# Editing a minibinder against a cupin from Actinomycetes

The starting design is a 91-residue minibinder, and its target is a mannose-6-phosphate isomerase-like protein of the cupin superfamily, from Actinomycetes. Every structure and outcome here is a computer prediction, with no laboratory measurement behind it.

Target: MDKLPVDRSEVERFTLGADELTVLATSAQTGGAIFAVEIRMPPGGGVPVLHRHAPGEVYHVLAGEFSFYIGDGVSGAVRRVVAGVGDVVPLAGQTPHTIRNEGTTDAVAFVVHSPGAPMEGFSRAAAALAAAAGGTPAIEDVPRPRPAARHRDARPVRRGRHTPGQCRTVTTTLPKRSPESR

Starting binder: MENLDFDKAEADIYEDKKTGDYLLSIIFYDKDKPYPPFQERLGDFDFDDIEPHILKLVKVLLDDGRIGFQKDEEFLKLIENATLVIRIKLQ

Modelled complex:
């Protein structure tokens, strides 16, 4: 049984790149129809290149400003739209786009995605990969010379790391698409 | 440009020796035609821990229908000076 109203103190939060997502409604809670989050995007956040995907999105801006770069999908033309508090920006599925915070303060929006499952799956898998691969070092972690694995004399190289000059190759089966993603 | 049915993919990890970071590039193919890759910078990792996450990411990229529209020119410059260390072929 899902608790209603959603208790924001107990919801799941994770990071995608520099952005923080707060999960407000899972796809399961809406029968697959909607995945809804609150995105907090710090200055300089967002994806740096245009992309497109099957789910459509609606942004409702709650704080700061978002820069929407929106392609027409036909000519390659791209327009820039800036949205501030109270503005709503709909994006149809398969619309080329990217969304950036080009301002100096955090930008916050309530965002819905439909269908929900594909976007939720991607968001969770990308966040899990980033967590498993460690994070960007803090700035006070001043770069130290990073020894090549081959001149570490006292410690074994971590299991799974490469041998210098060699590529580890693995072959496996391409997964099938989920029925609901069609 | 719709209705793509990818039949192969290749997930590559490069080491940027200048920074010690890793660079992930996932390319999907439709009958030998490659599409612009999904690309992401990674921190430090253990392959045994990260491989399942890469495979899950491939699955959800297929489900999401996500397509890169432009090459990331700066990411490509990073790869030019990096060493391929892991290749996962999916077919």
């Amino acid at each position: 049984m899902d608790k209603l109203p959603v208790d924001r103190s107990e919801v799941e939060r994770f990071t995608l790149g520099a952005d923080e997502l707060t999960v407000l409604a899972t796809s399961a809670q809406t029968g697959g129809a909607i995945f809804a989050v609150e995105i907090r995007m710090p200055p300089g956040g967002g994806v740096p290149v245009l992309h497109r995907h099957a789910p459509g999105e609606v942004y409702h801006v709650l704080a700061g400003e978002f820069s929407f770069y929106i392609g027409d999908g036909v000519s390659g033309a791209v327009r820039r739209v800036v949205a501030g508090v109270g503005d709503v920006v709909p994006l149809a599925g398969q619309t080329p786009h990217t969304i950036r915070n080009e301002g100096t303060t955090d930008a916050v929006a309530f965002v819905v995605h439909s269908p929900g499952a594909p976007m939720e799956g991607f968001s969770r898998a990308a966040a899990a990969l980033a967590a498993a691969a460690g994070g960007t070092p803090a700035i006070e972690d001043v770069p130290r010379p990073r020894p090549a694995a081959r001149h570490r004399d006292a410690r074994p190289v971590r299991r799974g790391r490469h041998t210098p000059g060699q590529c580890r190759t693995v072959t496996t089966t391409l997964p099938k698409r989920s029925p609901e993603s069609r | 440009m719709e209705n793509l049915d990818f039949d192969k993919a290749e997930a590559d990890i490069y080491e940027d020796k200048k920074t010690g970071d890793y660079l992930l590039s996932i390319i999907f193919y439709d009958k030998d035609k490659p599409y612009p890759p999904f690309q992401e910078r990674l921190g430090d990792f253990d392959f045994d821990d990260i491989e399942p996450h890469i495979l899950k990411l491939v699955k959800v990229l297929l489900d999401d229908g996500r397509i890169g529209f432009q090459k990331d020119e700066e990411f490509l410059k990073l790869i030019e000076n990096a060493t391929l260390v892991i290749r996962i072929k999916l077919q």

The binder's fourth strand pairs with the target's Arg168 to Leu174 through backbone hydrogen bonds. Its helix lies against a target helix around Phe122 and Leu129, while the loop that follows runs along the target's Leu50 to Ala54. Another binder loop, around Asp44, meets the target's Ala133, Arg158 and Arg161.

Each step edits the best binder so far, called the reference, and is compared with it.

## Step 1: F6M and Q91N

The binder's Phe6 grazes the target's Leu174. Its terminal Gln91 rests on the target's Thr171 and pairs with the backbone of Thr172 and Leu174.

The variant comes out far behind in the prediction. Met6 remains peripheral, and Asn91 keeps the pairing but loses Thr171, probably because it is shorter. The binder's Tyr22 and Asp44 also lose polar bonds to the target's Arg161.

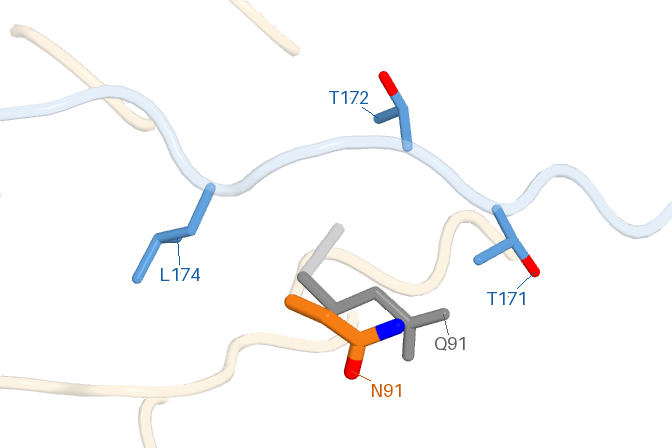
Q91N beside the target's Thr171, Thr172 and Leu174, with the old side chain gray, the new one orange and target residues blue. Each close-up shows one of several predicted models, with close polar atoms joined by dashes; the discussion ignores those that don't recur across predictions.

## Step 2: D44Q, D46M, I67L and R87K

Asp44 forms salt bridges with the target's Arg158 and Arg161, and Asp46 brushes its Arg159 and Gly160. Ile67 and Arg87 pair with the target's backbone, at Arg52 and at Arg168 and Val170 respectively.

Predicted binding is much weaker, and the binder cannot be placed reliably. Removing two negative charges beside an arginine-rich stretch may contribute.

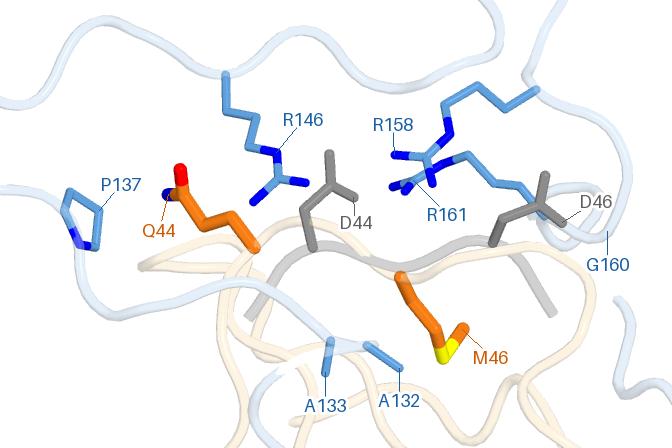
D44Q and D46M overlaid on the reference pose, near the target's Ala133, Arg158 and Arg161.

## Step 3: E15W, R66P, I67E and V85A

Glu15 skims the target's His162, which Val85 contacts more fully. Arg66 lies against the target's His53 and Phe122, with Ile67 against its Arg52.

The modelled interface deteriorates sharply, leaving no dependable pose. Proline could distort the binder's loop, and alanine supports a strand less well than valine.

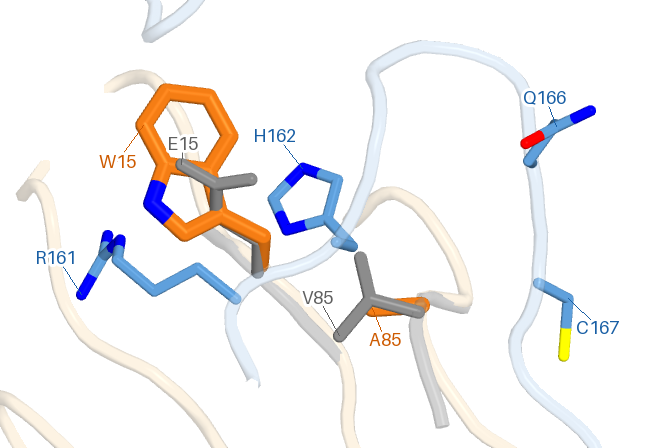
E15W and V85A overlaid on the reference pose, near the target's Arg161, His162 and Cys167.

## Step 4: D7G, L62H, D64N and L84A

Asp7 lightly touches the target's Leu174, while Leu62 sits against both Leu174 and Pro175. Asp64 meets the target's His53, Ala54 and Phe122, and Leu84 its Cys167.

This set is computed to be highly unfavorable, and the binder's position becomes uncertain. Giving up two leucines plausibly costs nonpolar packing.

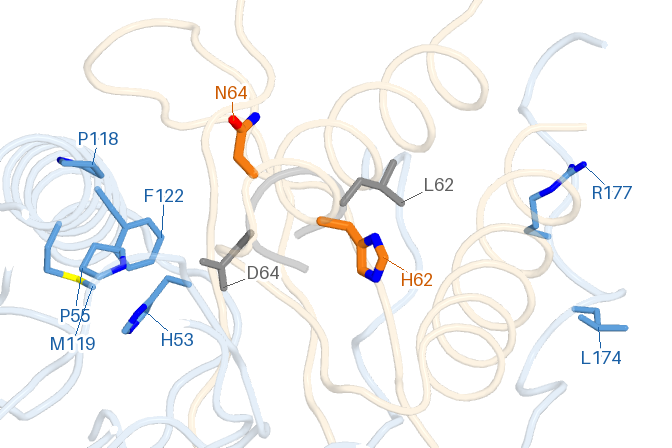
D64N and L62H with the target's His53, Phe122, Leu174 and Arg177.

## Step 5: E15Y and V85Y

Both edits face the target's His162, which Glu15 only skims. Val85 rests on it and pairs with the backbone of the target's Arg168.

The variant is far inferior by the score and has no trustworthy placement. Two large rings may crowd this spot.

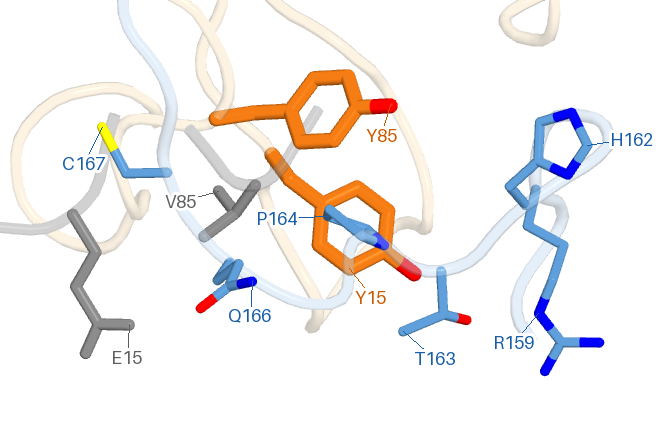
V85Y and E15Y near the target's His162, Gln166 and Cys167.

## Step 6: I50W, R66N, F69H and V85E

Ile50 covers the target's Leu129 and Ala133, and Phe69 its Leu50, Arg52 and Pro96. Arg66 leans on the target's His53 and Phe122, and Val85 on its His162.

Predicted binding weakens greatly, with no convincing complex. Enlarging one hydrophobic side chain and making two others more polar could upset several patches at once.

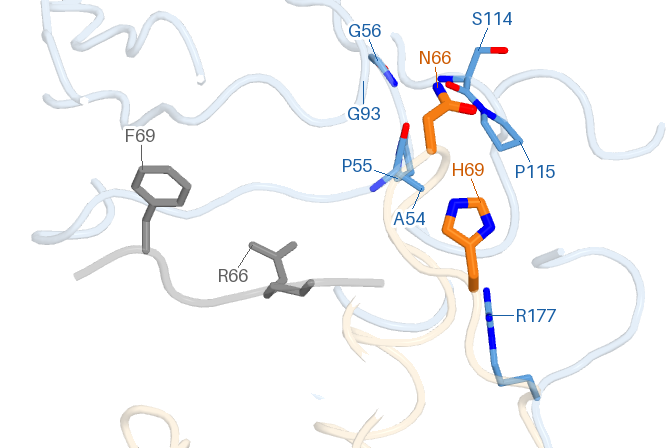
R66N and F69H overlaid on the reference pose, near the target's Ala54, Pro55 and Arg177.

## Step 7: K56N and Q91E

Lys56 makes glancing contact with the target's Ala125. Gln91 ends the paired strand, resting on the target's Thr171.

The pair falls well behind in the prediction, which cannot settle on a pose. Both edits make the binder more negative, but the contacts offer no clear explanation.

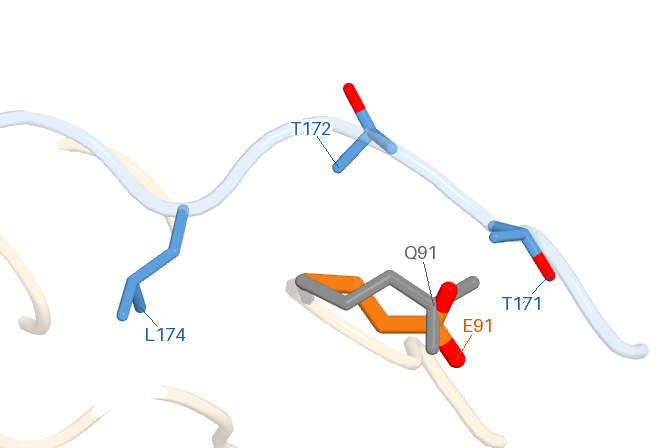
Q91E overlaid on the reference pose, beside the target's Thr171, Thr172 and Leu174.

## Step 8: L42I and G68P

Leu42 lies across the target's Leu129 and Ala133. Gly68 just reaches the target's Leu50, from between two binder residues that pair with its backbone.

The modelled interface improves, and this variant becomes the reference. Ile42 keeps only Ala133, and Pro68 brushes the target's Val49 to His51. New hydrogen bonds join the binder's Arg66 to the target's His51, and its Leu4 backbone to the target's Arg177. Proline may hold the loop in a useful shape, though neither edit is tested alone.

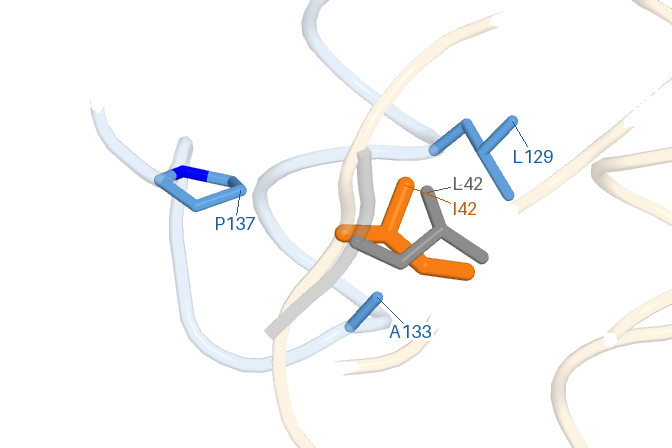
L42I beside the target's Leu129, Ala133 and Pro137.

## Step 9: I42W, D44L, F45W and R66T

Ile42 and Phe45 rest on the target's Ala133, and Asp44 forms a salt bridge with its Arg158. Arg66 contacts the target's His51, His53 and Phe122.

These edits are computed to be strongly unfavorable, and no reliable pose emerges. Two tryptophans may overfill the loop, while leucine cannot replace a salt bridge.

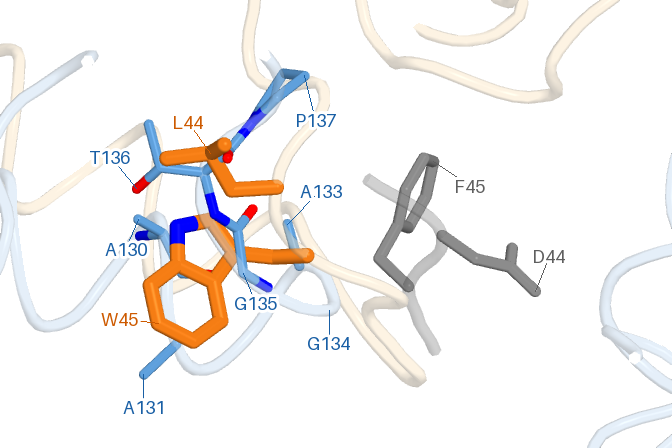
F45W and D44L overlaid on the reference pose, near the target's Ala130, Ala133 and Gly134.

## Step 10: F47P, E51K, R66S and Q91E

Phe47 leans on the target's Arg168, and Glu51 grazes its Val170. Arg66 hydrogen-bonds to the target's His51, and Gln91 sits on its Thr171.

By the score, the result is much inferior, with the binder's placement in doubt. Proline and serine probably lack the reach of the side chains they replace.

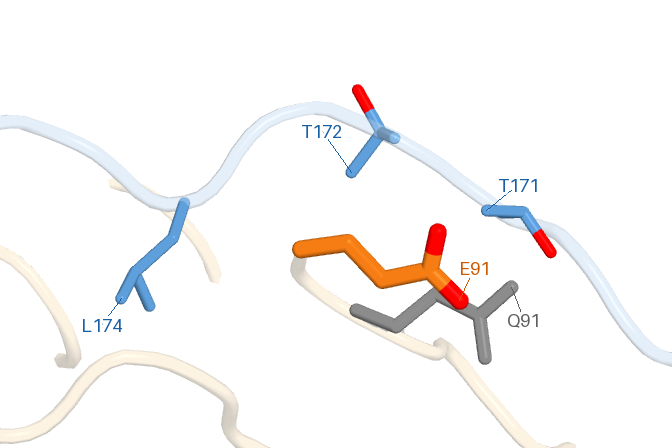
Q91E with the target's Thr171, Thr172 and Leu174.

## Step 11: D21L, P68N, L84M and K89A

Asp21 lies at the fringe of the target's Pro137 and Arg146, and Pro68 skirts its Val49 to His51. In the paired strand, Leu84 and Lys89 touch the target's Cys167 and Thr171 respectively.

Predicted binding is far weaker, and the complex is poorly defined. Asparagine may loosen the loop, and alanine offers threonine little surface.

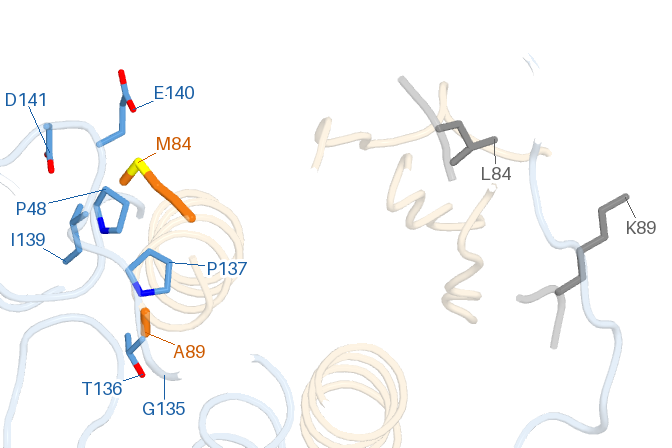
K89A and L84M overlaid on the reference pose, near the target's Pro48, Pro137 and Ile139.

## Step 12: R66Y and Q91S

Arg66 lies along the target's His53 and Phe122 and hydrogen-bonds to its His51. Gln91 covers the target's Thr171.

The modelled interface deteriorates markedly. Tyr66 rests on His51 but gives up all of arginine's former interactions. Ser91, like asparagine earlier, keeps the backbone pairing and loses Thr171. The binder's loop around Gly43 also leaves the target's Ala133. Both edited sites may suit a long, flexible side chain.

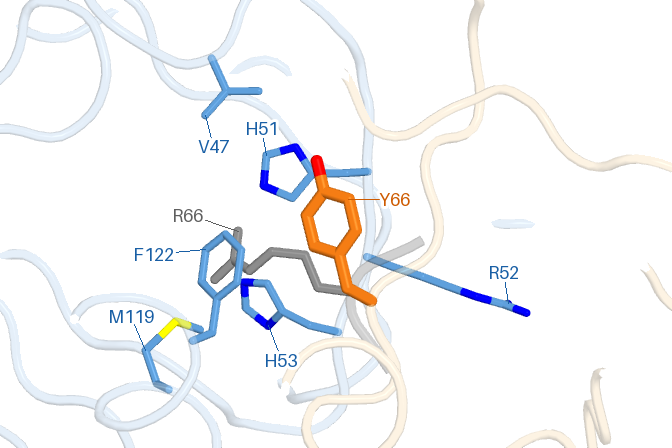
R66Y among the target's His51, His53 and Phe122.

## Step 13: F69V and K89V

Phe69 sits against the target's Leu50 and Pro96. Lys89 touches the target's Thr171 and pairs with the backbone of Val170 and Thr172.

This variant comes out behind in the prediction. Val89 preserves lysine's contacts, while Val69 trades the target's Pro96 for His51, probably lacking the ring's reach. Farther away, the binder's Ile42 and Gly43 release the target's Ala133.

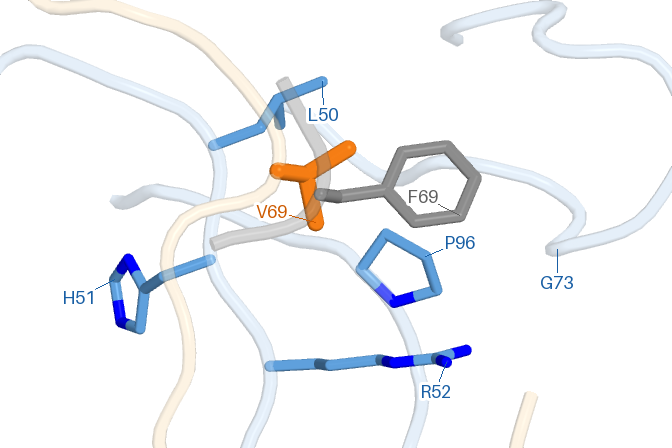
F69V with the target's Leu50, His51 and Pro96.

## Step 14: R66Q and L90K

Arg66 contacts the target's His51, His53 and Phe122. Leu90 nestles against the target's Thr172 and Leu174.

The pair is computed to be very unfavorable. Gln66 keeps the packing but loses the His51 hydrogen bond. Lys90 retains leucine's partners and adds a hydrogen bond to the target's Thr173 backbone, while the binder's Lys59 loses its bonds to the target's Lys176 and Ser178. A charge beside Leu174 may cost more than the new bond returns.

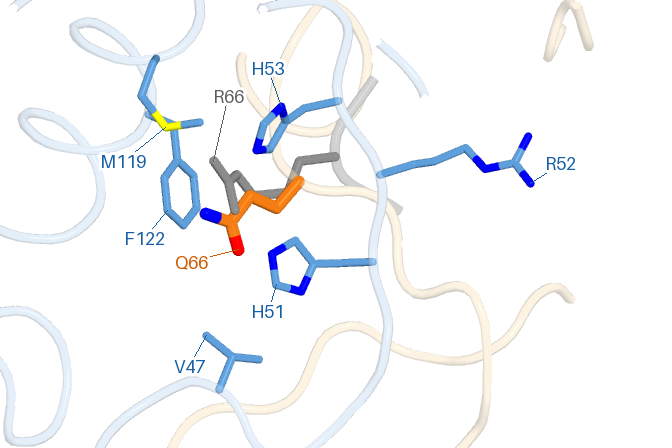
R66Q among the target's His51, His53 and Phe122.

## Step 15: L62K and D64P

Leu62 fits against the target's Leu174, Pro175 and Arg177. Asp64 touches the target's Pro118 and shares a backbone hydrogen bond with its Ala54.

The design drops far behind in the prediction, without a credible pose. Lysine may be repelled by Arg177, and proline could deform the end of the binder's helix.

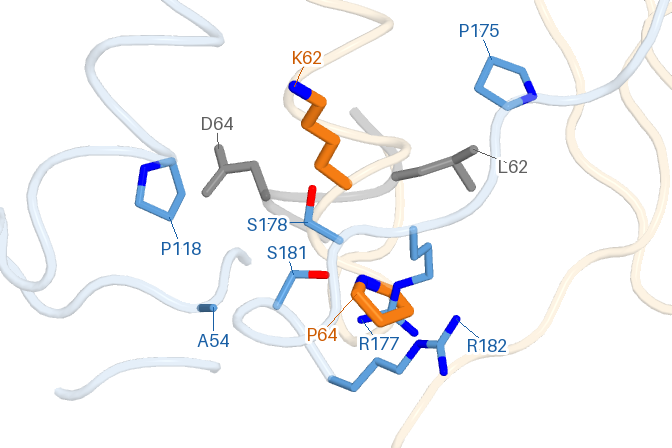
D64P and L62K overlaid on the reference pose, near the target's Ala54, Pro118 and Arg177.

## Step 16: F47H and Q70R

Phe47 rests against the target's Arg168, and Gln70 against its Leu50.

Predicted binding becomes much weaker and the pose unreliable. Histidine is probably a poorer partner for arginine than phenylalanine is, and Arg70 adds positive charge facing an already basic target.

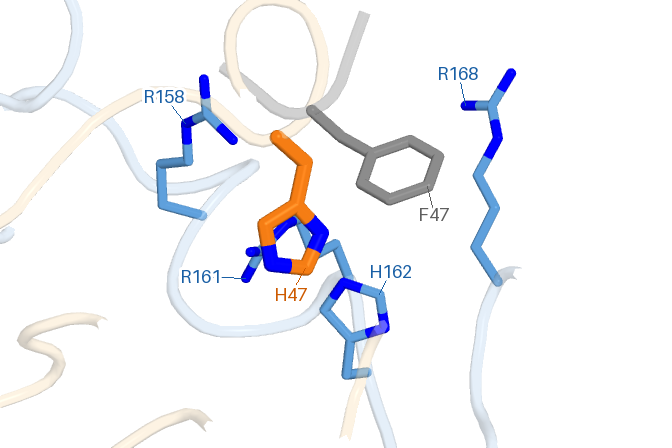
F47H overlaid on the reference pose, near the target's Arg158, Arg161 and Arg168.

## Step 17: E40M, H53K, I67V and K71P

Glu40 scarcely reaches the target's Gly17, while the binder's His53 lies on the target's Ala128, Leu129 and Ala132. Ile67 brushes the target's His51 and Arg52, and Lys71 its Val49.

The variant is superior by the score and becomes the reference. Met40 settles onto the target's Ala126, Leu129 and Ala130, and Lys53 keeps only Leu129. Val67 pairs with the backbone of the target's Arg52, while Pro71 stays peripheral. The binder's Ile42 and Gly43 move from the target's Ala133 to Leu129. Methionine plausibly suits this nonpolar helix face better than glutamate, but the credit belongs to the whole set.

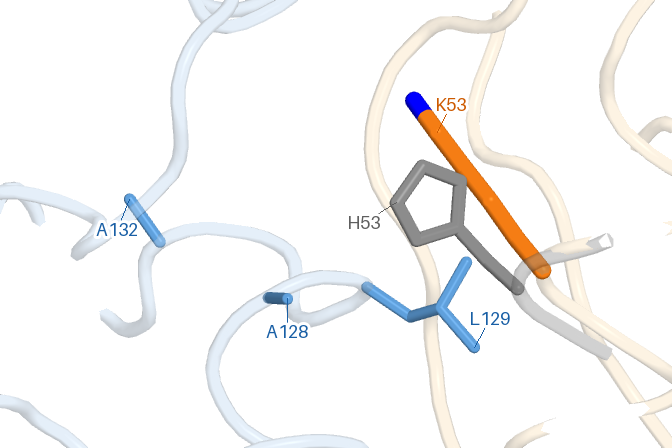
H53K beside the target's Ala128, Leu129 and Ala132.

## Step 18: E2K and F45M

Glu2 just touches the target's Arg52, and Phe45 its Arg161.

Predicted binding is essentially unchanged, so the reference stays. The pose shifts, with Lys2 brushing the target's Gln94 and Met45 finding no lasting partner. Both positions appear marginal in this reference.

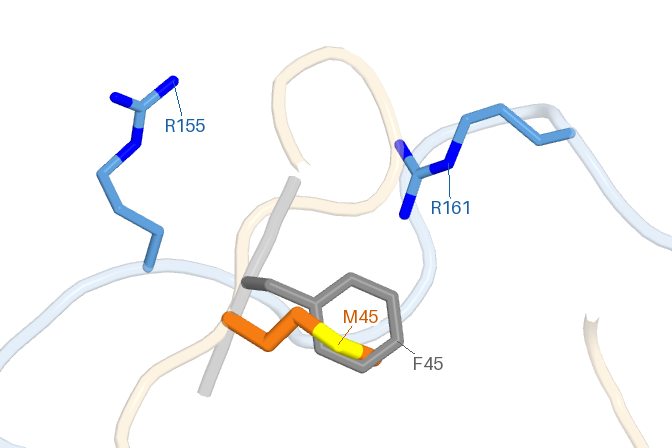
F45M near the target's Arg155 and Arg161.

## What this target wants

The best design is the one from step 17, carrying L42I, G68P, E40M, H53K, I67V and K71P. Its predicted binding is far stronger than the start's, and its interface is modelled with confidence.

Final binder: MENLDFDKAEADIYEDKKTGDYLLSIIFYDKDKPYPPFQMRIGDFDFDDIEPKILKLVKVLLDDGRVPFQPDEEFLKLIENATLVIRIKLQ

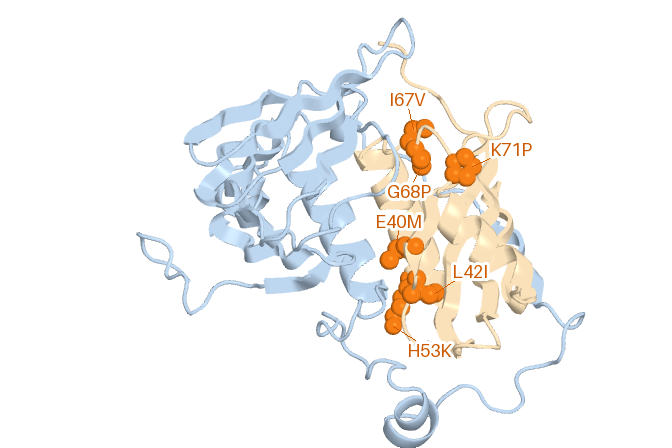
The final complex, with the target pale blue, the binder pale orange and side chains that differ from the start as orange spheres.

Because edits always come in groups, lessons about single positions are inferences. The predictions favor a hydrophobic cover for the target's helix: the binder's Phe38, Leu57, Val60 and Leu61 on Phe122, and its Met40, Ile42 and Ile54 around Leu129.

They also favor an intact binder strand along the target's Arg168 to Leu174, with compact Val85, nonpolar Leu90 and a Gln91 long enough to reach the target's Thr171. Nearby, the binder's Leu62 covers the target's Leu174, while its Lys59 and Asp63 supply hydrogen bonds to the target's Ser178. At the target's Arg161, the favored design offers acidic Glu15 and aromatic Tyr22 and Phe47.

Along the target's Leu50 to Ala54, the predictions favor backbone pairing from the binder's Asp64, Val67 and Phe69, with proline at 68 and a ring at 69 that reaches the target's Pro96. Every variant replacing the binder's Arg66, Val85 or Gln91 ranks far lower. The predictions likewise discourage proline at binder positions 64 and 66, tryptophans in the loop around 42, and lysine in place of the leucines facing the target's Leu174.